# Substitutions in a minibinder against a Knr4/Smi1-like domain-containing protein

The binder covered a surface of the target made up of strands, the adjoining loops and short helical segments, where aliphatic and aromatic side chains lay among polar and acidic ones. The target was a Knr4/Smi1-like domain-containing protein from a Gammaproteobacteria bacterium, and the binder was a helical miniprotein of 69 residues. All structures and binding effects described here were computed, and only experiments could confirm them.

Target sequence: MARPPVDEAEIERLRKQARKYSGCELPDELLEMLRNGEDGINSAVSPGFRLWSIEELTRGKDHAIEIDGFLMFASDDTGSTWGINAVTGEVLVFAPTAVFTSVAPSFAAFRAQLCC

Starting binder sequence: MTAFEQAEEILKKYSGNEDIVKAIEKGMEGNPEDFNEITKVLKKNGMEQEEVMIIMFVLLWFYRQYKLQ

The predicted pose of the binder on its target:
Amino acid sequence: MARPPVDEAEIERLRKQARKYSGCELPDELLEMLRNGEDGINSAVSPGFRLWSIEELTRGKDHAIEIDGFLMFASDDTGSTWGINAVTGEVLVFAPTAVFTSVAPSFAAFRAQLCC
Amino acid sequence: MTAFEQAEEILKKYSGNEDIVKAIEKGMEGNPEDFNEITKVLKKNGMEQEEVMIIMFVLLWFYRQYKLQ
């Protein structure tokens, strides 16, 4: 059974928090995924990959840490973290064995990779 | 070179900056609610964005390891 739609008030709260604490304009494509219940586990990306839910993004201190200049939005079982560079819009992954690796030039491009 | 080795080099580079040293020591106390302000202090004192992200990733990584216990 599909999850219920995300509350638009929570969407707006997330947008305000992202601007205030990370300096990041949330991509419309990320917001669309959250509205559609497309967050969650996607092992095709990597083992244990999970796109964080709106609750995790707004209230989950253990997952979404507010860092100026970089908005985190996903993690996996190896300790890697995916995020958006607030200045460039680039999607990056940070892994313990490698520094930041470019994944996609934008979140829209990253989302397109998930369909493949 | 690992993120941890890069963080060590960054710490050496900025070891003479008292405000940077204090901010990182604050981060080592493990209160993630402080991390946003810590990143602002690091940047205000001349640390580049990529350097800040490496330092903060290492702090986050240790916090997550500690939290799982």

Each variant was built from, and compared with, the best design up to that point, termed the parent. Substitutions always refer to the binder. The starting design could not be placed on the target with confidence.

## L11I

L11I, in helix 1, left predicted binding essentially unchanged. The substitution moved a branch in the side chain while preserving its size and hydrophobicity. Neither form had a reliable binding mode from which contacts could be read, and the starting design remained the parent.

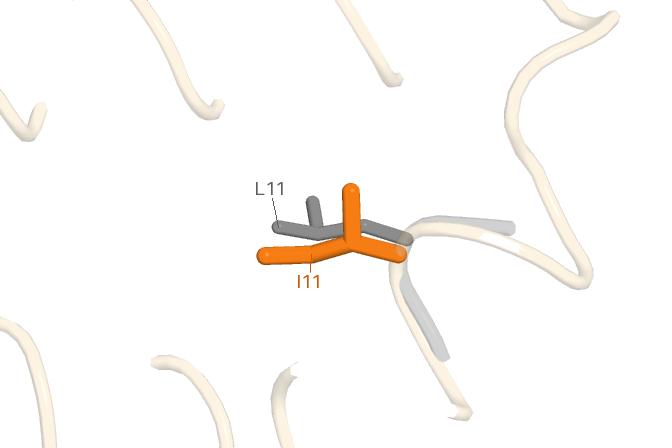
Close-up of L11I, with the old side chain in gray and the new one in orange; target residues are blue in the close-ups, but none lies near enough to appear here. Throughout, dashed lines are the polar contacts of just the one model drawn; some don't hold up in repeat predictions, and the text doesn't count them.

## E33Q + F57E + L60A

The combination E33Q + F57E + L60A was predicted to be harmless but brought no benefit. It removed a charge from helix 3 and, in helix 4, replaced an aromatic ring with a carboxylate and shortened a leucine. Since the parent also lacked a defined interface, the tie said little about tolerance at these positions. The variant was not kept.

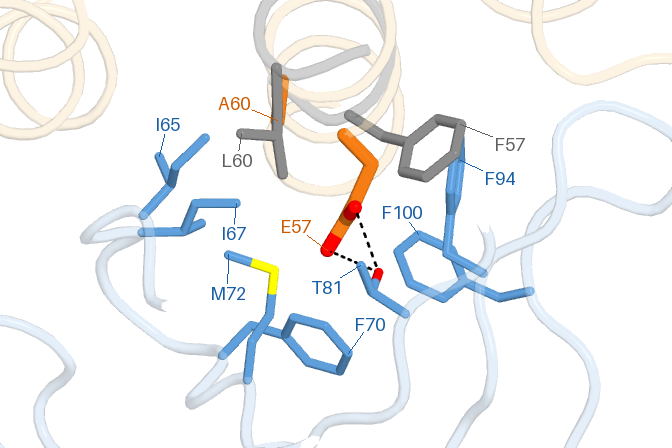
F57E and L60A, shown with target residues including Ile67, Phe70, Met72 and Phe94.

## M53V + F57Y + R64K

M53V + F57Y + R64K was inferior to the parent by the score and was discarded. All three substitutions lay in helix 4, where they introduced a shorter branched residue, a ring hydroxyl and a different basic group. The binder's placement stayed uncertain, so contacts could not account for the decline.

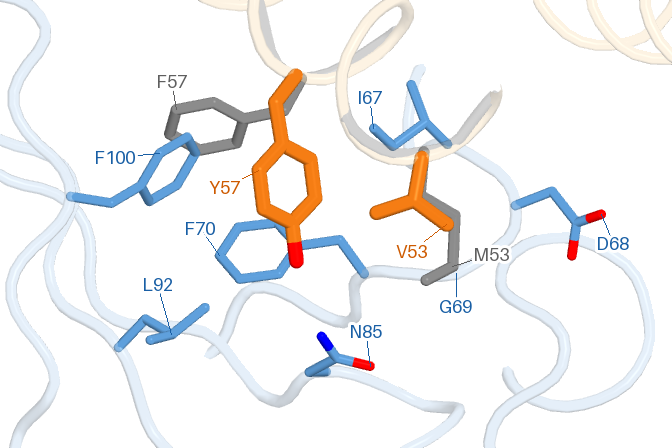
F57Y and M53V near target Ile67, Asp68, Phe70 and Phe100, with the old binder laid onto the new pose.

## I54V

With I54V, predicted binding was about the same as before. Trimming one carbon from this helix 4 side chain did not settle the binder on the target, and the parent was retained.

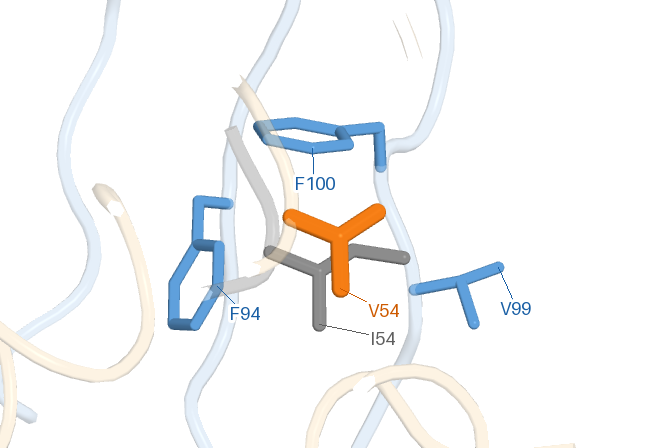
I54V beside target Phe94, Val99 and Phe100.

## T39V + F57I

Predicted binding was weaker with T39V + F57I. The pair exchanged a hydroxyl for a methyl group in helix 3 and an aromatic residue for a β-branched one in helix 4. No dependable interface emerged to show which mattered, and both were dropped.

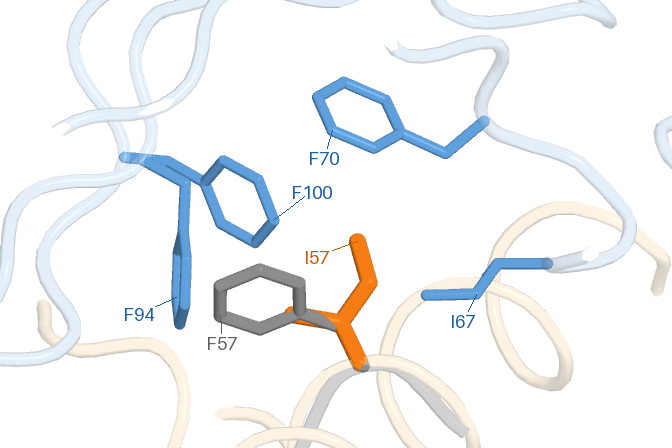
F57I with target Ile67, Phe70, Phe94 and Phe100, with the old binder laid onto the new pose.

## L60F

L60F was neither superior nor inferior by the score. The added aromatic bulk on helix 4 left the binding mode unresolved, and the starting design stayed in place.

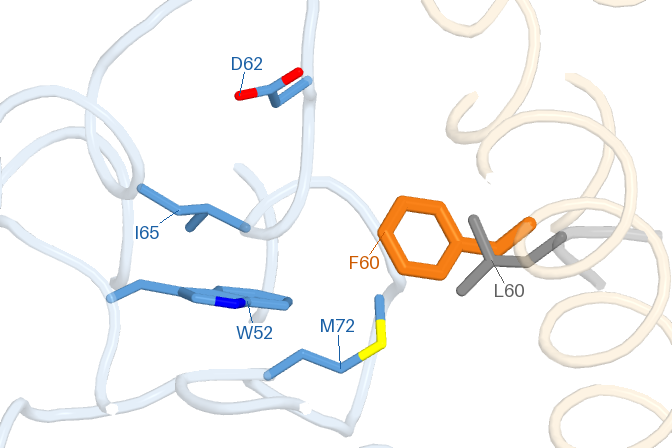
L60F with target Trp52, Asp62, Ile65 and Met72.

## A3V + K43L + F57Y

A3V + K43L + F57Y was predicted to be harmful and was rejected. It enlarged a small residue in helix 1, removed a positive charge from helix 3 and again put tyrosine in helix 4. There were no trustworthy contacts to interpret. Both variants containing Tyr57 had fallen below the parent, although each carried other substitutions.

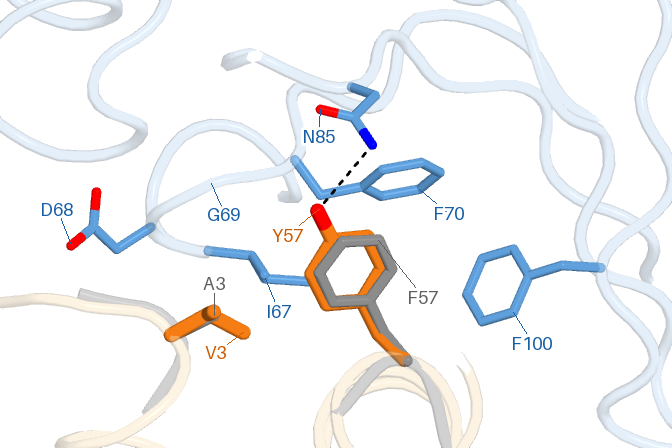
F57Y and A3V, with the old binder laid onto the new pose and target residues including Ile67, Phe70 and Phe100.

## Q49M + M53G + F57L

Q49M + M53G + F57L, all in helix 4, gave weaker predicted binding and was not carried forward. The complex remained poorly defined. Glycine offers no side chain for packing and tends to destabilize helices, so the result could not be blamed on Leu57 in particular.

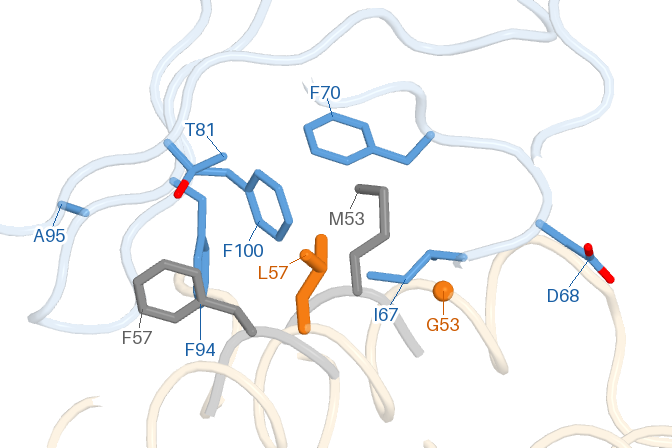
F57L and M53G with target residues including Ile67, Phe70, Phe94 and Phe100.

## F57M

Predicted binding was far stronger with F57M alone, and this variant became the parent. Whereas the Phe57 design had no reliable placement, the new one adopted a well-defined pose, with Met57 of helix 4 nestled among target Ile67, Phe70, Met72, Phe94 and Phe100.

Methionine is hydrophobic, unbranched and flexible, which probably let it fit between these side chains more easily than a rigid ring. That reading was consistent with the failure of tyrosine, the branched isoleucine and leucine, and the charged glutamate to establish a pose, although none of them had been tested alone.

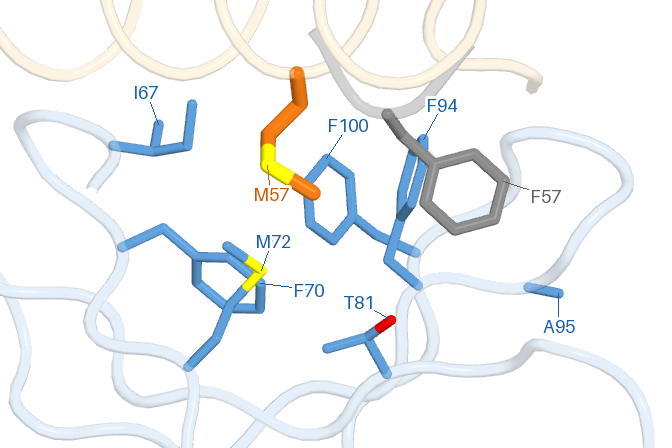
F57M among target residues including Ile67, Phe70, Met72, Phe94 and Phe100.

## K43M + L60P + R64L

K43M + L60P + R64L was far inferior by the score, and the F57M parent was kept. In that parent, binder Lys43 in helix 3 formed a salt bridge with target Asp68. On helix 4, Leu60 lay against target Ile65, Ile67 and Met72, while Arg64 only grazed target His63, Met72, Gly79, Thr81 and Phe94.

The variant no longer docked with confidence. Methionine could not supply the charge for the salt bridge, and proline, which lacks a backbone amide hydrogen, may have distorted the helix bearing Met57. Either was a plausible cause, and the effect of R64L could not be separated from them.

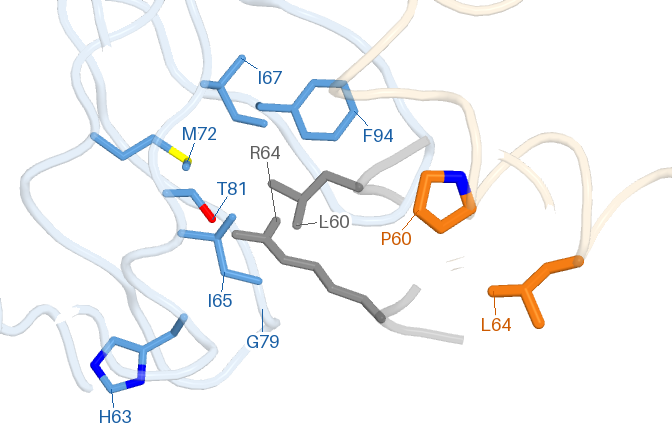
L60P and R64L near target residues including Ile65, Ile67, Met72 and Thr81, with the variant laid onto the earlier design's pose.

## F35W + K43R

F35W + K43R, both in helix 3, was predicted to be helpful and became the new parent. Binder Trp35 rested on target Ile65 and Ile67, as the phenylalanine had, and Arg43 preserved the salt bridge with target Asp68.

The contacts that changed were on helix 4. Binder Gln49 gained a hydrogen bond to the backbone of target Ser22, Glu50 gained one to target Asn85, and Val52 came to lie against target Asp68, while Leu60 lost contact with target Ile65. The larger indole or the broader guanidinium group may have adjusted how the binder sat, but neither substitution could be credited alone.

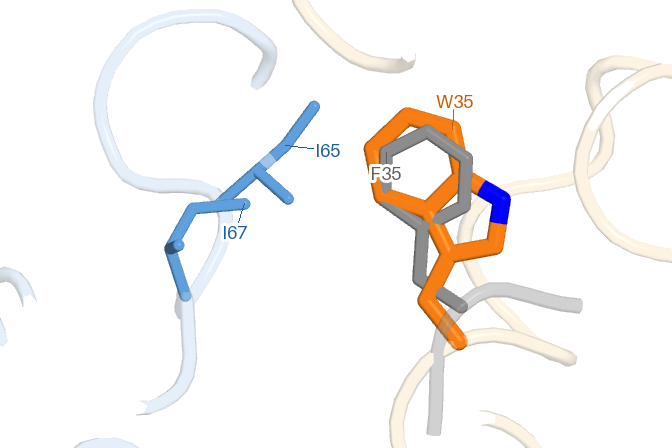
F35W against target Ile65 and Ile67.

## E50K + V52A + L60F

Predicted binding became weaker with E50K + V52A + L60F, and these helix 4 substitutions were discarded. Binder Glu50 had hydrogen-bonded to target Asn85 and touched Val87, whereas Lys50 made no persistent contact. Ala52 likewise lost the valine's contact with target Asp68. Binder Phe60 met target Ile65, Met72 and Phe94, where leucine had met Ile67 and Met72.

Binder Gln49, though unchanged, also lost its hydrogen bond to target Ser22 and its packing against Gly69 and Val87. The start of helix 4 thus appeared to have loosened, a loss that the new aromatic contacts evidently did not offset.

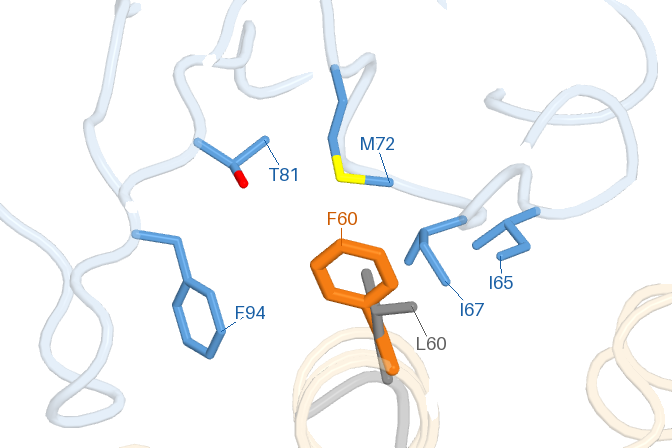
L60F with target Ile65, Ile67, Met72, Thr81 and Phe94.

## A3E + R43K + W61Y

A3E + R43K + W61Y was predicted to be very harmful and was rejected. In the parent, binder Ala3 in helix 1 sat against target Ala98, and their backbones shared a hydrogen bond. Binder Trp61 in helix 4 covered target Phe94 and Ala98 and hydrogen-bonded to the backbone of Pro96, while Arg43 paired with target Asp68.

The variant had no reliable pose. Lysine had already supported the salt bridge in an earlier parent, so the other two substitutions were the likelier causes. Glutamate would bring bulk and charge to a close nonpolar contact, and tyrosine might reproduce neither the area nor the hydrogen-bond geometry of the indole.

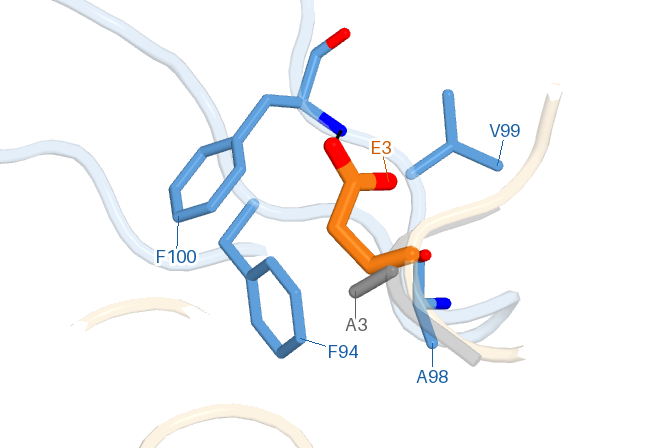
A3E near target Phe94, Ala98, Val99 and Phe100.

## N31E + N36Y + R43K

N31E + N36Y + R43K was predicted to be harmless, with no clear gain, so the parent stood. Binder position 31, in a loop, made no lasting target contact as either residue. In helix 3, Tyr36 kept the asparagine's contact with target Tyr21 and also reached Lys20, and Lys43 maintained the salt bridge to target Asp68.

Elsewhere, binder Thr39 gained a hydrogen bond to target Asp68, and Leu60 regained target Ile65. The hydrogen bond from binder Gln49 to target Ser22 was lost, as was a salt bridge from binder Lys67 to target Asp62. These shifts may have roughly cancelled, and the result suggested that either basic residue could serve at position 43.

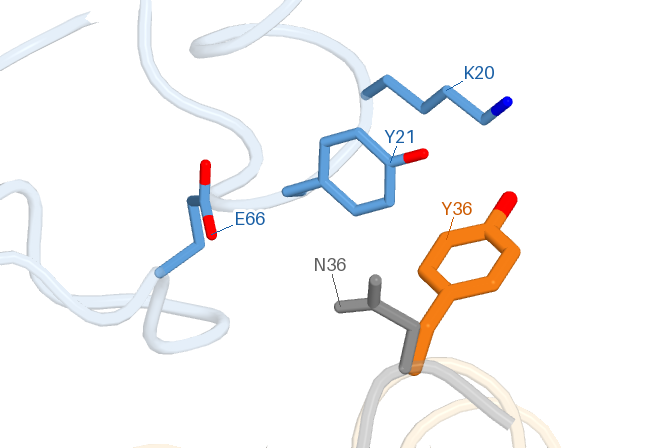
N36Y with target Lys20, Tyr21 and Glu66.

## Q6R + R43I

Q6R + R43I led to much weaker predicted binding and was not kept. Binder Gln6 in helix 1 had only brushed target Phe100, whereas Arg43 had formed the salt bridge with target Asp68. With both replaced, the binder could no longer be placed reliably.

This was the second variant to lose a defined pose when position 43 became nonpolar, which suggested that target Asp68 needed a cationic partner. Neither case isolated that change, however, and a long, charged Arg6 near the target's hydrophobic patch might also have contributed.

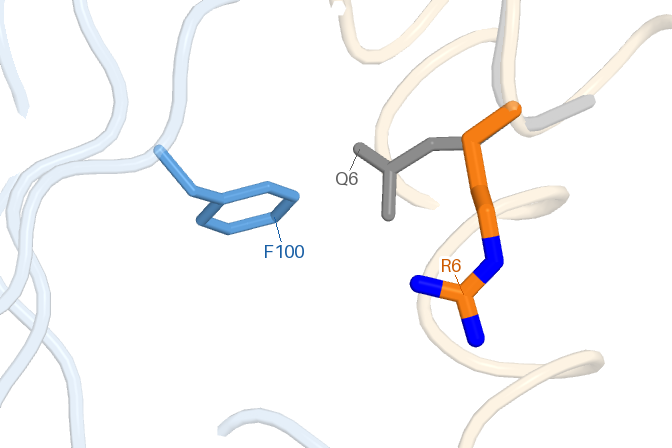
Q6R near target Phe100, with the variant laid onto the earlier design's pose.

## T39S + M56L + L68A

T39S + M56L + L68A was superior by the score and replaced the parent. In helix 3, binder Thr39 had simply lain against target Asp68, and Ser39 added a hydrogen bond to that contact. In helix 4, binder Leu56 retained the methionine's packing on target Ile67 and extended it to Asp68. Binder position 68 had no persistent target contact as leucine or alanine, and the salt bridge from binder Lys67 to target Asp62 was lost.

A closer fit around target Ile67 and Asp68 was a plausible source of the gain, but the substitutions were not tested separately. Threonine had formed the same hydrogen bond in a variant that brought no improvement, so that bond alone might not explain the result.

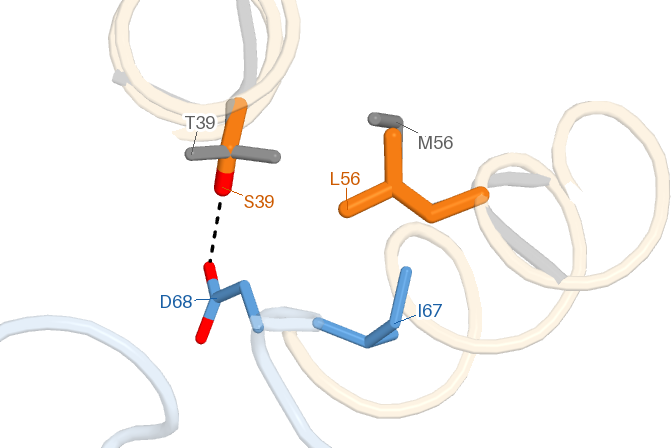
M56L and T39S beside target Ile67 and Asp68.

## Resulting design and preferences of the target

The best design overall carried F35W + T39S + K43R + M56L + F57M + L68A. Its modelled interface was well defined, and its predicted binding was far stronger than that of the starting design.

Final binder sequence: MTAFEQAEEILKKYSGNEDIVKAIEKGMEGNPEDWNEISKVLRKNGMEQEEVMIILMVLLWFYRQYKAQ

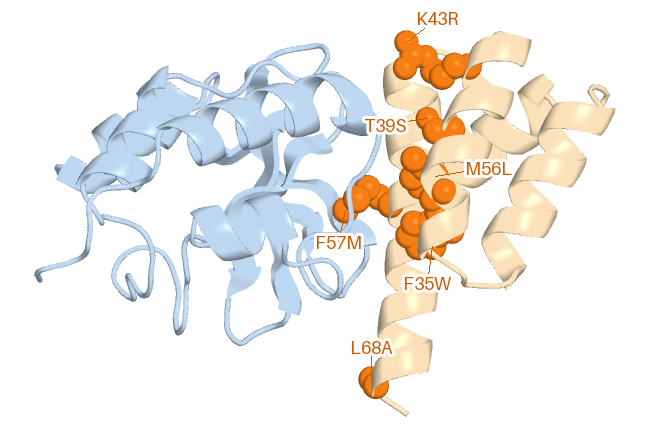
The whole final complex, with the target in pale blue, the binder in pale orange and the side chains that differ from the start as orange spheres.

The predictions favored, above all, a flexible hydrophobic side chain at binder position 57, where methionine engaged target Ile67, Phe70, Met72, Phe94 and Phe100. This was the only gain traced to a single substitution. Binder Met53, Ile54, Leu56 and Leu60 extended the nonpolar face of helix 4, and Trp35 and Tyr63 covered target Ile65. Near target Ala98, the favored designs kept a small Ala3 and the hydrogen-bonding indole of Trp61.

Around this core, the predictions favored polar partners for target Asp68: arginine or lysine at binder position 43, supported by a hydroxyl at 39 and by Gln49. Gln49 also bonded to the backbone of target Ser22, while binder Glu50 bonded to target Asn85 and binder Arg64 to target Thr81.

Phenylalanine at binder position 57 was clearly disfavored relative to methionine. On the less direct evidence of combined substitutions, the predictions also argued against a nonpolar residue at 43, proline within helix 4, a bulky charged residue at 3, replacing Trp61, and reversing the charge at 50 while shortening the side chain at 52.